Substitutions in a minibinder directed at a DUF4398 domain-containing protein

An exposed helix that mixes nonpolar side chains with lysines poses a double problem for a binder, which must cover hydrocarbon while leaving the charged groups either solvated or paired. The DUF4398 domain-containing protein of Gallionellales bacterium RIFCSPLOWO2_02_FULL_57_47 presented such a site to a 78-residue minibinder. No assay was performed, and all structures and effects on binding were predicted by a model.

Target sequence: MNKLSISAILAVASLSFSAGTMAQNMPKSEYKAAEKNIVAEYKSARVNCASFAGNARDICMAEAKGRDKVAKVELKTRYKPSRESGYQISVAKAEADYAVAKEKCDDRAGKAKKVCLKGAKAALVQAKSDAKAQLLLTLSSDIKAHEGADFVAKEQLKTPGASTTTNK

Starting binder sequence: NSILFKIIKEFIHALRQKLKGAPLDENTKYKIREALDKVEDELKKANPDDPEGLEKLADILEEIYIEFQDNIEEAEND

Here is the predicted structure of the unmutated complex.
């Protein structure tokens, strides 16, 4: 093992720090570079789909569009993180999965296709409901944690009447 | 029963408590409280096992939360 290999391993451990944007907003230049990579990856994926015919091509295209949509949402939420970031990503993934599932239903006919489409829609509805539940749980926990931290801070710095009784 | 149903109820409660201490005038607090009352009334009528119906209520509740936070920011940044 040479020193470069060991340094690369340690750099991988510090990559979570040097990638730097995972815990903080990414620089605009990094955002623009990532955006160009997403465009290039989508273009390449579309070209690869041209090797398929019929519904296999439609499935391939839906998969490529789904990955592009998810990558764009993930990039936007890394650039401007919010409490809604996880929800937006989960919805993008659910909609991407639905678009692919719909194309796969085209391999069926008649009533079997209708059952397939109903199942795909039901999965989308459930996935969005779960994402919304998680969002509200996160927001509710944030409200409660903020109130608790505020109360604890006032208690620790306690002066007469420093509790929340003087606040509206 | 539905996890979303229970989480909606808990979110309404948390938001009502936050509203009580909010630095907002009484007319604004009343309008937000009225909106929460309407969501809660619709929740009582809702089917707890209907995820699409509950998601619509959750969307309305999220909009109320966003409006509440916007009012807080305006009041603090005057």

The starting binder met the target through its first and third helices. Each trial was made on the best design so far, termed the parent, and was compared with it.

Trial 1. The substitutions H13N and K20H were made together in helix 1, where neither His13 nor Lys20 had a steady contact with the target. The double variant was expected to bind more tightly than the starting design and became the parent. Neither new residue held a contact either. Elsewhere, binder Leu15 and Lys18 came to rest against target Ile143, while binder Glu10 lost its salt bridge to target Lys144 and binder Glu55 left target Lys128. The binder may have settled slightly differently, but the contacts did not explain the gain, and neither substitution could be credited alone.

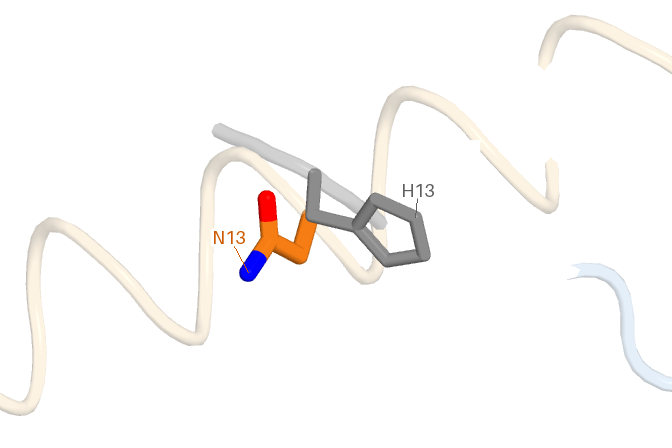
The H13N site, with no target residue near enough to draw; close-ups show the old side chain in gray, the new one in orange and target residues in blue. Throughout, dashed lines are the polar contacts of just the one model drawn; the text follows the consensus of the predictions, so the two can differ.

Trial 2. K18L replaced a helix 1 lysine that lay against target Ile143. Predicted engagement of the target waned, and the parent was kept. Leu18 touched target His146 and Glu147 as well as Ile143, so a wider set of contacts brought no advantage. A flexible, positive side chain probably suited the surroundings of the acidic Glu147 better than a branched hydrocarbon did.

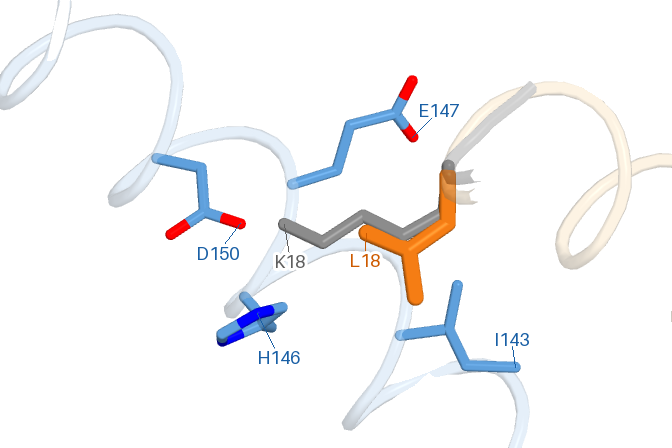
K18L with target Ile143, His146, Glu147 and Asp150, the old binder superposed on the new pose.

Trial 3. D59N converted Asp59 of helix 3, which formed a salt bridge with target Lys132, to its amide. Computed affinity stayed about level with that of the parent, and the substitution was not adopted. Asn59 formed a hydrogen bond to the same lysine. A neutral polar partner apparently sufficed, perhaps because binder Glu62 still offered a countercharge.

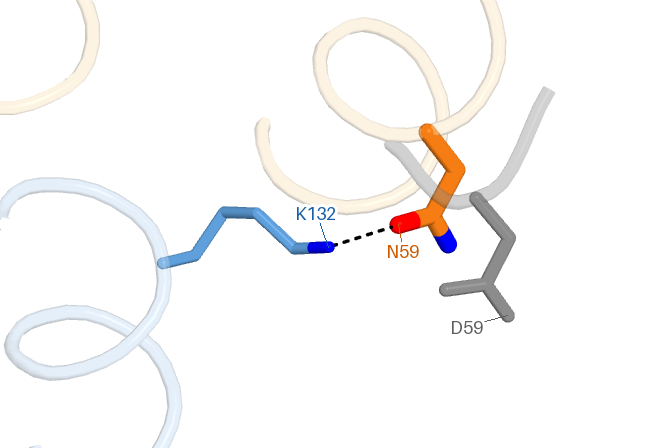
D59N beside target Lys132.

Trial 4. L4T placed a smaller, polar residue early in helix 1, where Leu4 rested on target Lys132 and Ala133. The variant was expected to bind about as tightly as the parent, which was retained. Thr4 only grazed target Ser129 and Ala133, while binder Glu55 regained contact with target Lys128. Either the leucine contributed little or the restored contact offset its loss.

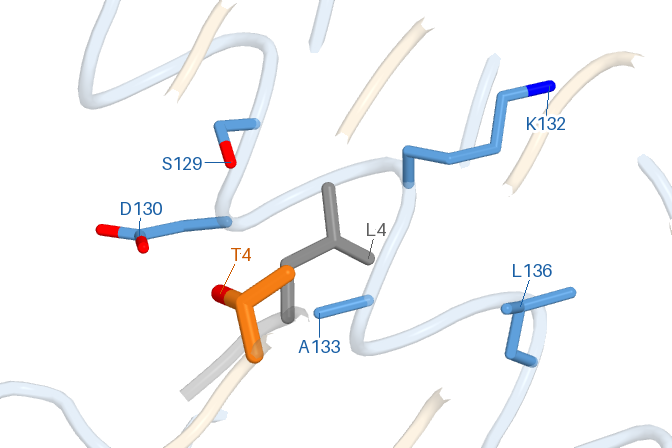
L4T with target Ser129, Asp130, Lys132, Ala133 and Leu136.

Trial 5. N1S and Q17R were introduced together. Asn1, in the N-terminal loop, had no lasting target contact, and Gln17 of helix 1 brushed target Glu147. Modelled engagement persisted essentially unchanged, and neither substitution was kept. Ser1 lightly touched target Gln126, whereas Arg17 formed no steady contact despite the nearby glutamate. Both positions seemed peripheral, although opposing effects could not be excluded.

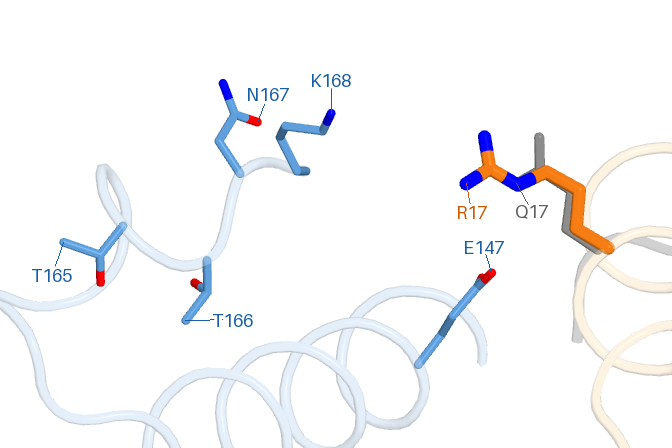
Q17R with target Glu147, Thr165, Thr166, Asn167 and Lys168.

Trial 6. A14V enlarged a helix 1 alanine that only just reached target Ser140, Ile143 and Lys144. Predicted affinity rose, and the variant became the parent. Val14 sat against target Ile143. Its added methyl groups probably filled space that alanine had left open, burying enough nonpolar surface to outweigh the lower helix propensity of valine.

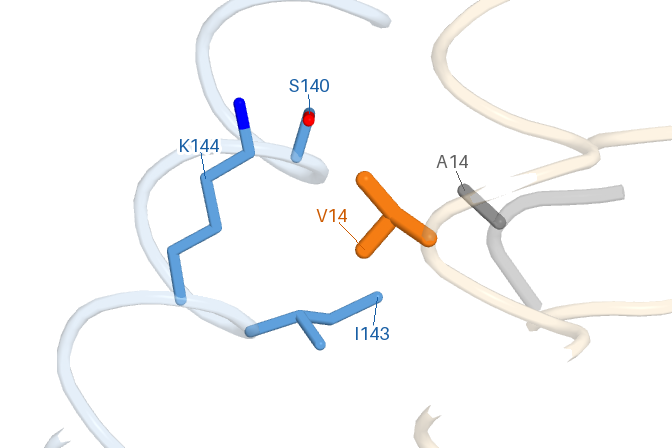
A14V with target Ser140, Ile143 and Lys144.

Trial 7. E62N shortened and neutralized Glu62 of helix 3, which formed a salt bridge with target Lys132 but also lay near the like charge of target Glu84. The variant was expected to bind more weakly than the parent and was set aside. Asn62 formed a hydrogen bond to Glu84 and no longer paired with Lys132. The ion pair, and the reach that allowed it, were apparently worth more than relief of the repulsion.

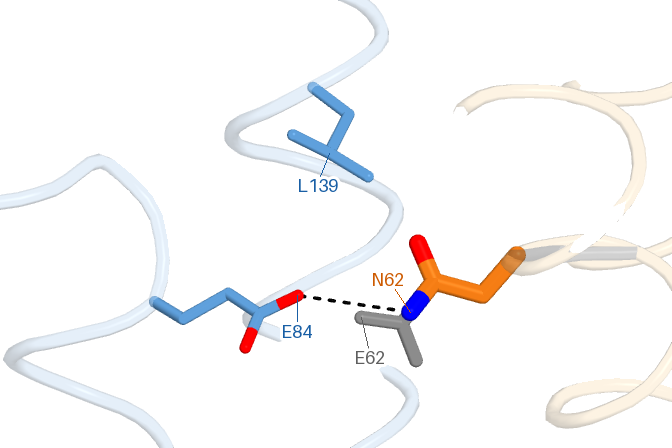
E62N with target Glu84 and Leu139, the old binder superposed on the new pose.

Trial 8. E55Q removed the charge from Glu55 of helix 3, which in the current parent lay along target Lys128. Computed engagement remained much the same, and the parent stood. Gln55 contacted target Lys128 and Lys132 and formed a hydrogen bond to target Tyr87. The negative charge thus appeared dispensable, and the new hydrogen bond may merely have replaced one made with water.

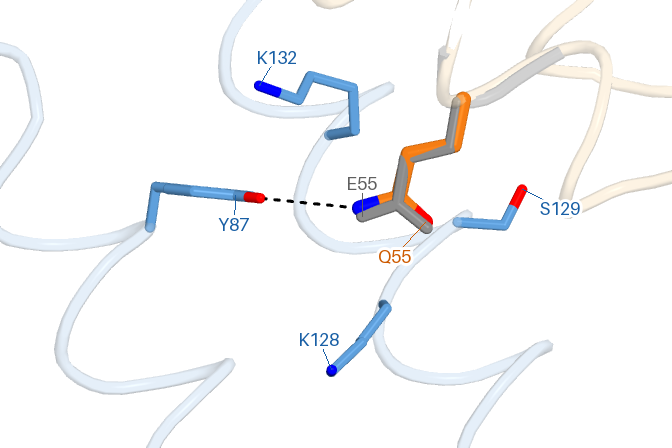
E55Q with target Tyr87, Lys128, Ser129 and Lys132.

Trial 9. E10T replaced Glu10 of helix 1, whose salt bridge to target Lys144 was present again in this parent. Predicted affinity fell, and glutamate was retained. Thr10 made only a glancing contact with target Glu155. Loss of the ion pair was the likeliest cause, since threonine is short and uncharged, although its modest helix propensity may also have contributed.

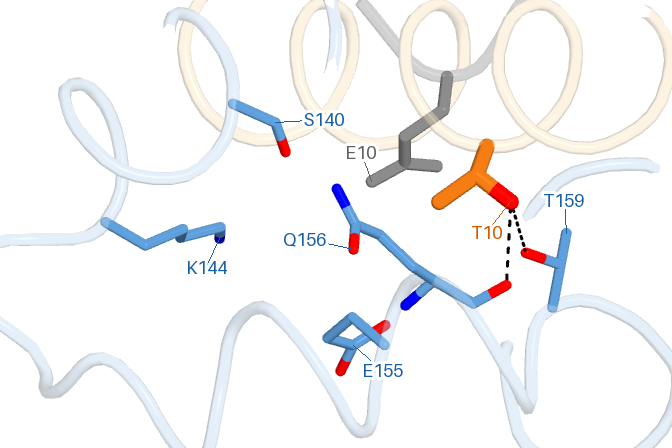
E10T with target Ser140, Lys144, Glu155, Gln156 and Thr159.

Trial 10. Y65N removed the aromatic ring of Tyr65 in helix 3, which leaned on target Leu139 and Ile143 and formed a hydrogen bond to target Arg83. The variant was expected to bind roughly as tightly as the parent and was not carried forward. Asn65 kept only faint contact with Leu139 and Ile143, while binder Glu62 settled against target Leu136. The ring seemed less important than its contacts implied, unless the new contact compensated for it.

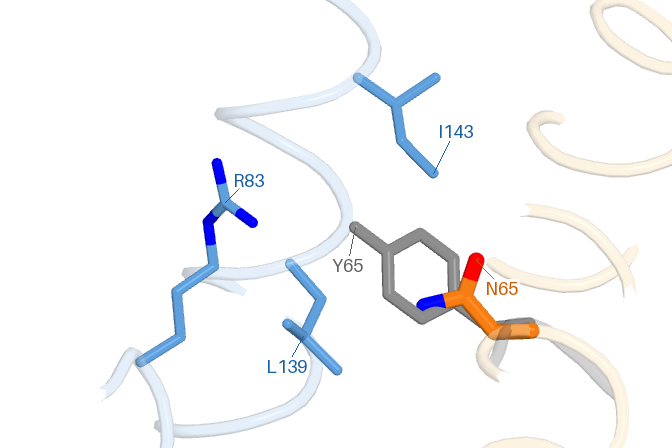
Y65N with target Arg83, Leu139 and Ile143.

Trial 11. I8V trimmed one carbon from Ile8 of helix 1, which skimmed target Leu136. Modelled engagement was largely unaltered, and the parent was kept. Val8 touched the same leucine just as lightly, consistent with a position at the margin of the interface where a conservative change mattered little.

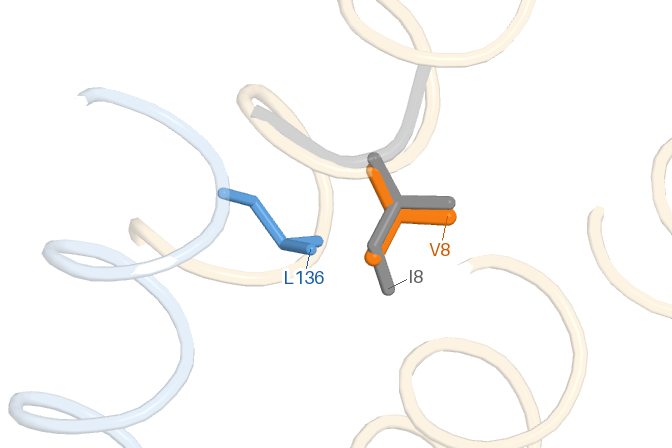
I8V beside target Leu136.

Trial 12. E55L put a nonpolar side chain in place of Glu55, the helix 3 residue lying along target Lys128. Computed affinity rose, and the variant became the parent. Leu55 nestled against target Lys128, Ser129 and Lys132. A lysine carries a long run of methylene groups beneath its charge, and leucine probably used these as a hydrophobic surface. Glutamine had also removed the charge and reached both lysines without a predicted gain, which pointed to nonpolar character as the useful property.

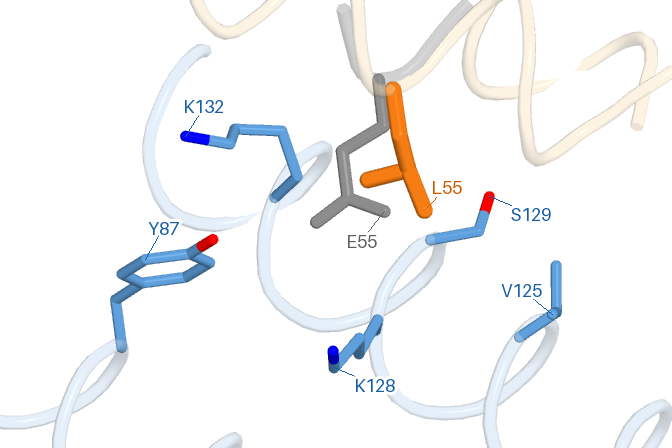
E55L with target Tyr87, Val125, Lys128, Ser129 and Lys132.

Trial 13. E40Y introduced an aromatic residue into helix 2, where Glu40 had no stable contact with the target. The variant was expected to bind about as well as the parent and was not adopted. Tyr40 likewise found no partner on the target, presumably because this helix lay away from the binding face.

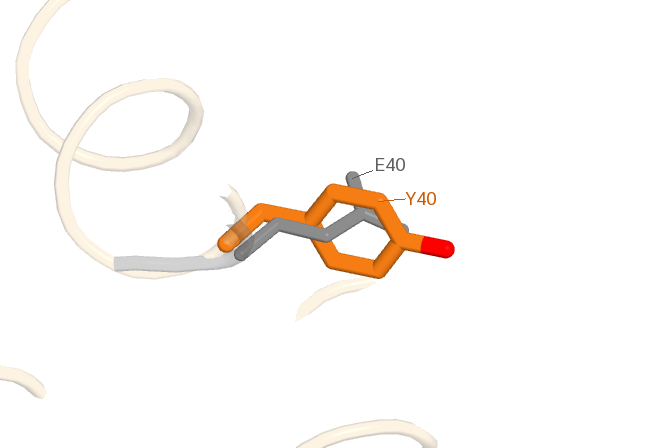
The E40Y site, with no target residue near enough to draw.

Trial 14. I7A shortened Ile7 of helix 1, which sat against target Ala133, Leu136 and Leu137. Predicted engagement intensified, and the variant became the parent. Ala7 kept the same partners, and binder Glu62 gained close contacts with target Lys132 and Leu136. Isoleucine may have been bulkier than this spot required, so that alanine let the binder seat more closely. The strong helix propensity of alanine could also have helped.

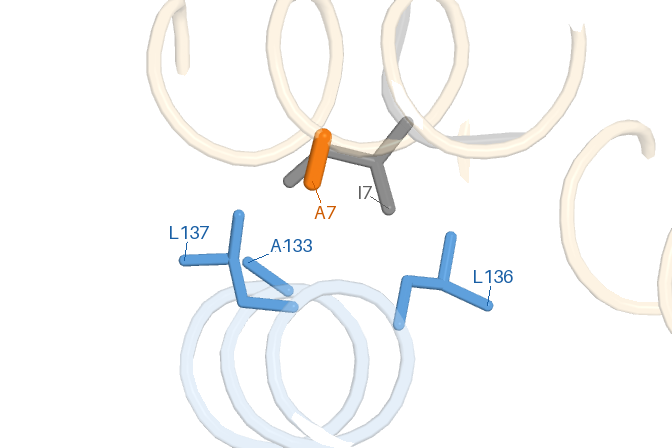
I7A with target Ala133, Leu136 and Leu137.

Trial 15. G21H added a side chain at Gly21, a residue late in helix 1 with no persistent target contact. Modelled affinity stayed approximately level, and glycine was retained. His21 just reached target Glu147, a contact that was probably too slight to matter.

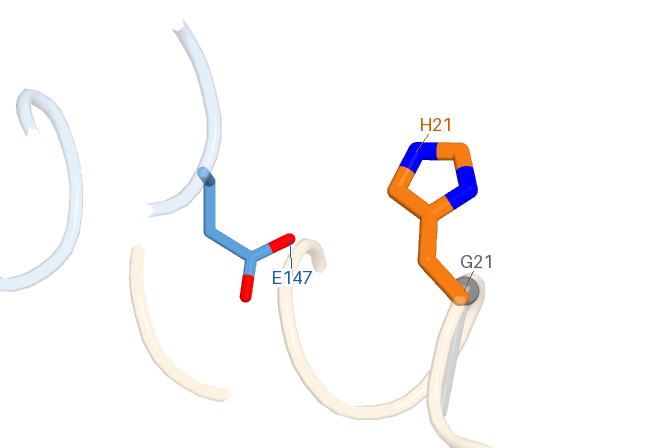
G21H beside target Glu147.

Trial 16. R16Y exchanged Arg16 of helix 1, which held no steady contact with the target, for tyrosine. The variant was expected to bind much as the parent did, and the parent stood. Tyr16 also stayed clear of the target, suggesting that this position pointed away from the interface.

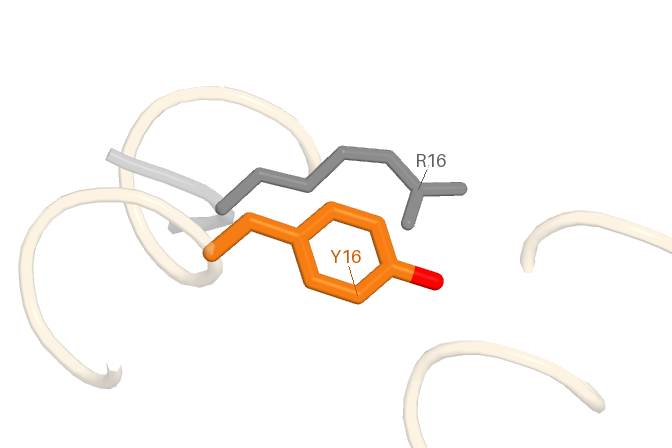
The R16Y site, with no target residue near enough to draw.

The best design was the variant from trial 14, which carried I7A, H13N, A14V, K20H and E55L. It was predicted to bind far better than the starting design, and its interface was modelled with confidence.

Final binder sequence: NSILFKAIKEFINVLRQKLHGAPLDENTKYKIREALDKVEDELKKANPDDPEGLLKLADILEEIYIEFQDNIEEAEND

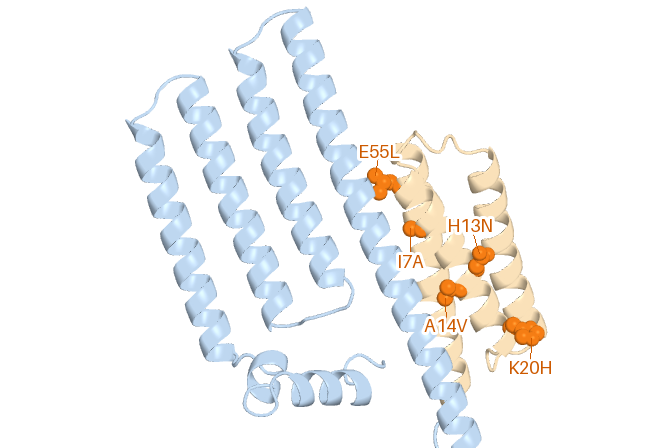
The whole final complex, with the target in pale blue, the binder in pale orange and the side chains that differ from the start as orange spheres.

Taken together, the predictions favored a binder that laid two helices along the target helix from Val125 to Glu147, with nonpolar side chains sized to each spot. Binder position 7 did better with alanine than isoleucine against target Ala133, Leu136 and Leu137, whereas position 14 did better with valine than alanine against target Ile143. Position 55 favored leucine over glutamate or glutamine on the aliphatic stems of target Lys128 and Lys132. Binder Phe11 covered target Leu136, Leu139, Ser140 and Ile143, binder Pro51 and Glu52 met target Val125, and binder Ala58 met target Lys132, but these positions were never varied and their preferences remained untested.

Around this core, the predictions favored long, charged side chains on the binder: Glu10 paired with target Lys144, Glu62 paired with target Lys132, and Lys18, which lay on target Ile143 and made a backbone hydrogen bond with target Glu147. The substitutions to avoid were the shorter, uncharged ones tried at these positions, each of which lowered predicted affinity. Binder Leu4, Asp59 and Tyr65 each tolerated the smaller or neutral replacement tested, and aromatic residues placed away from the interface brought no computed benefit.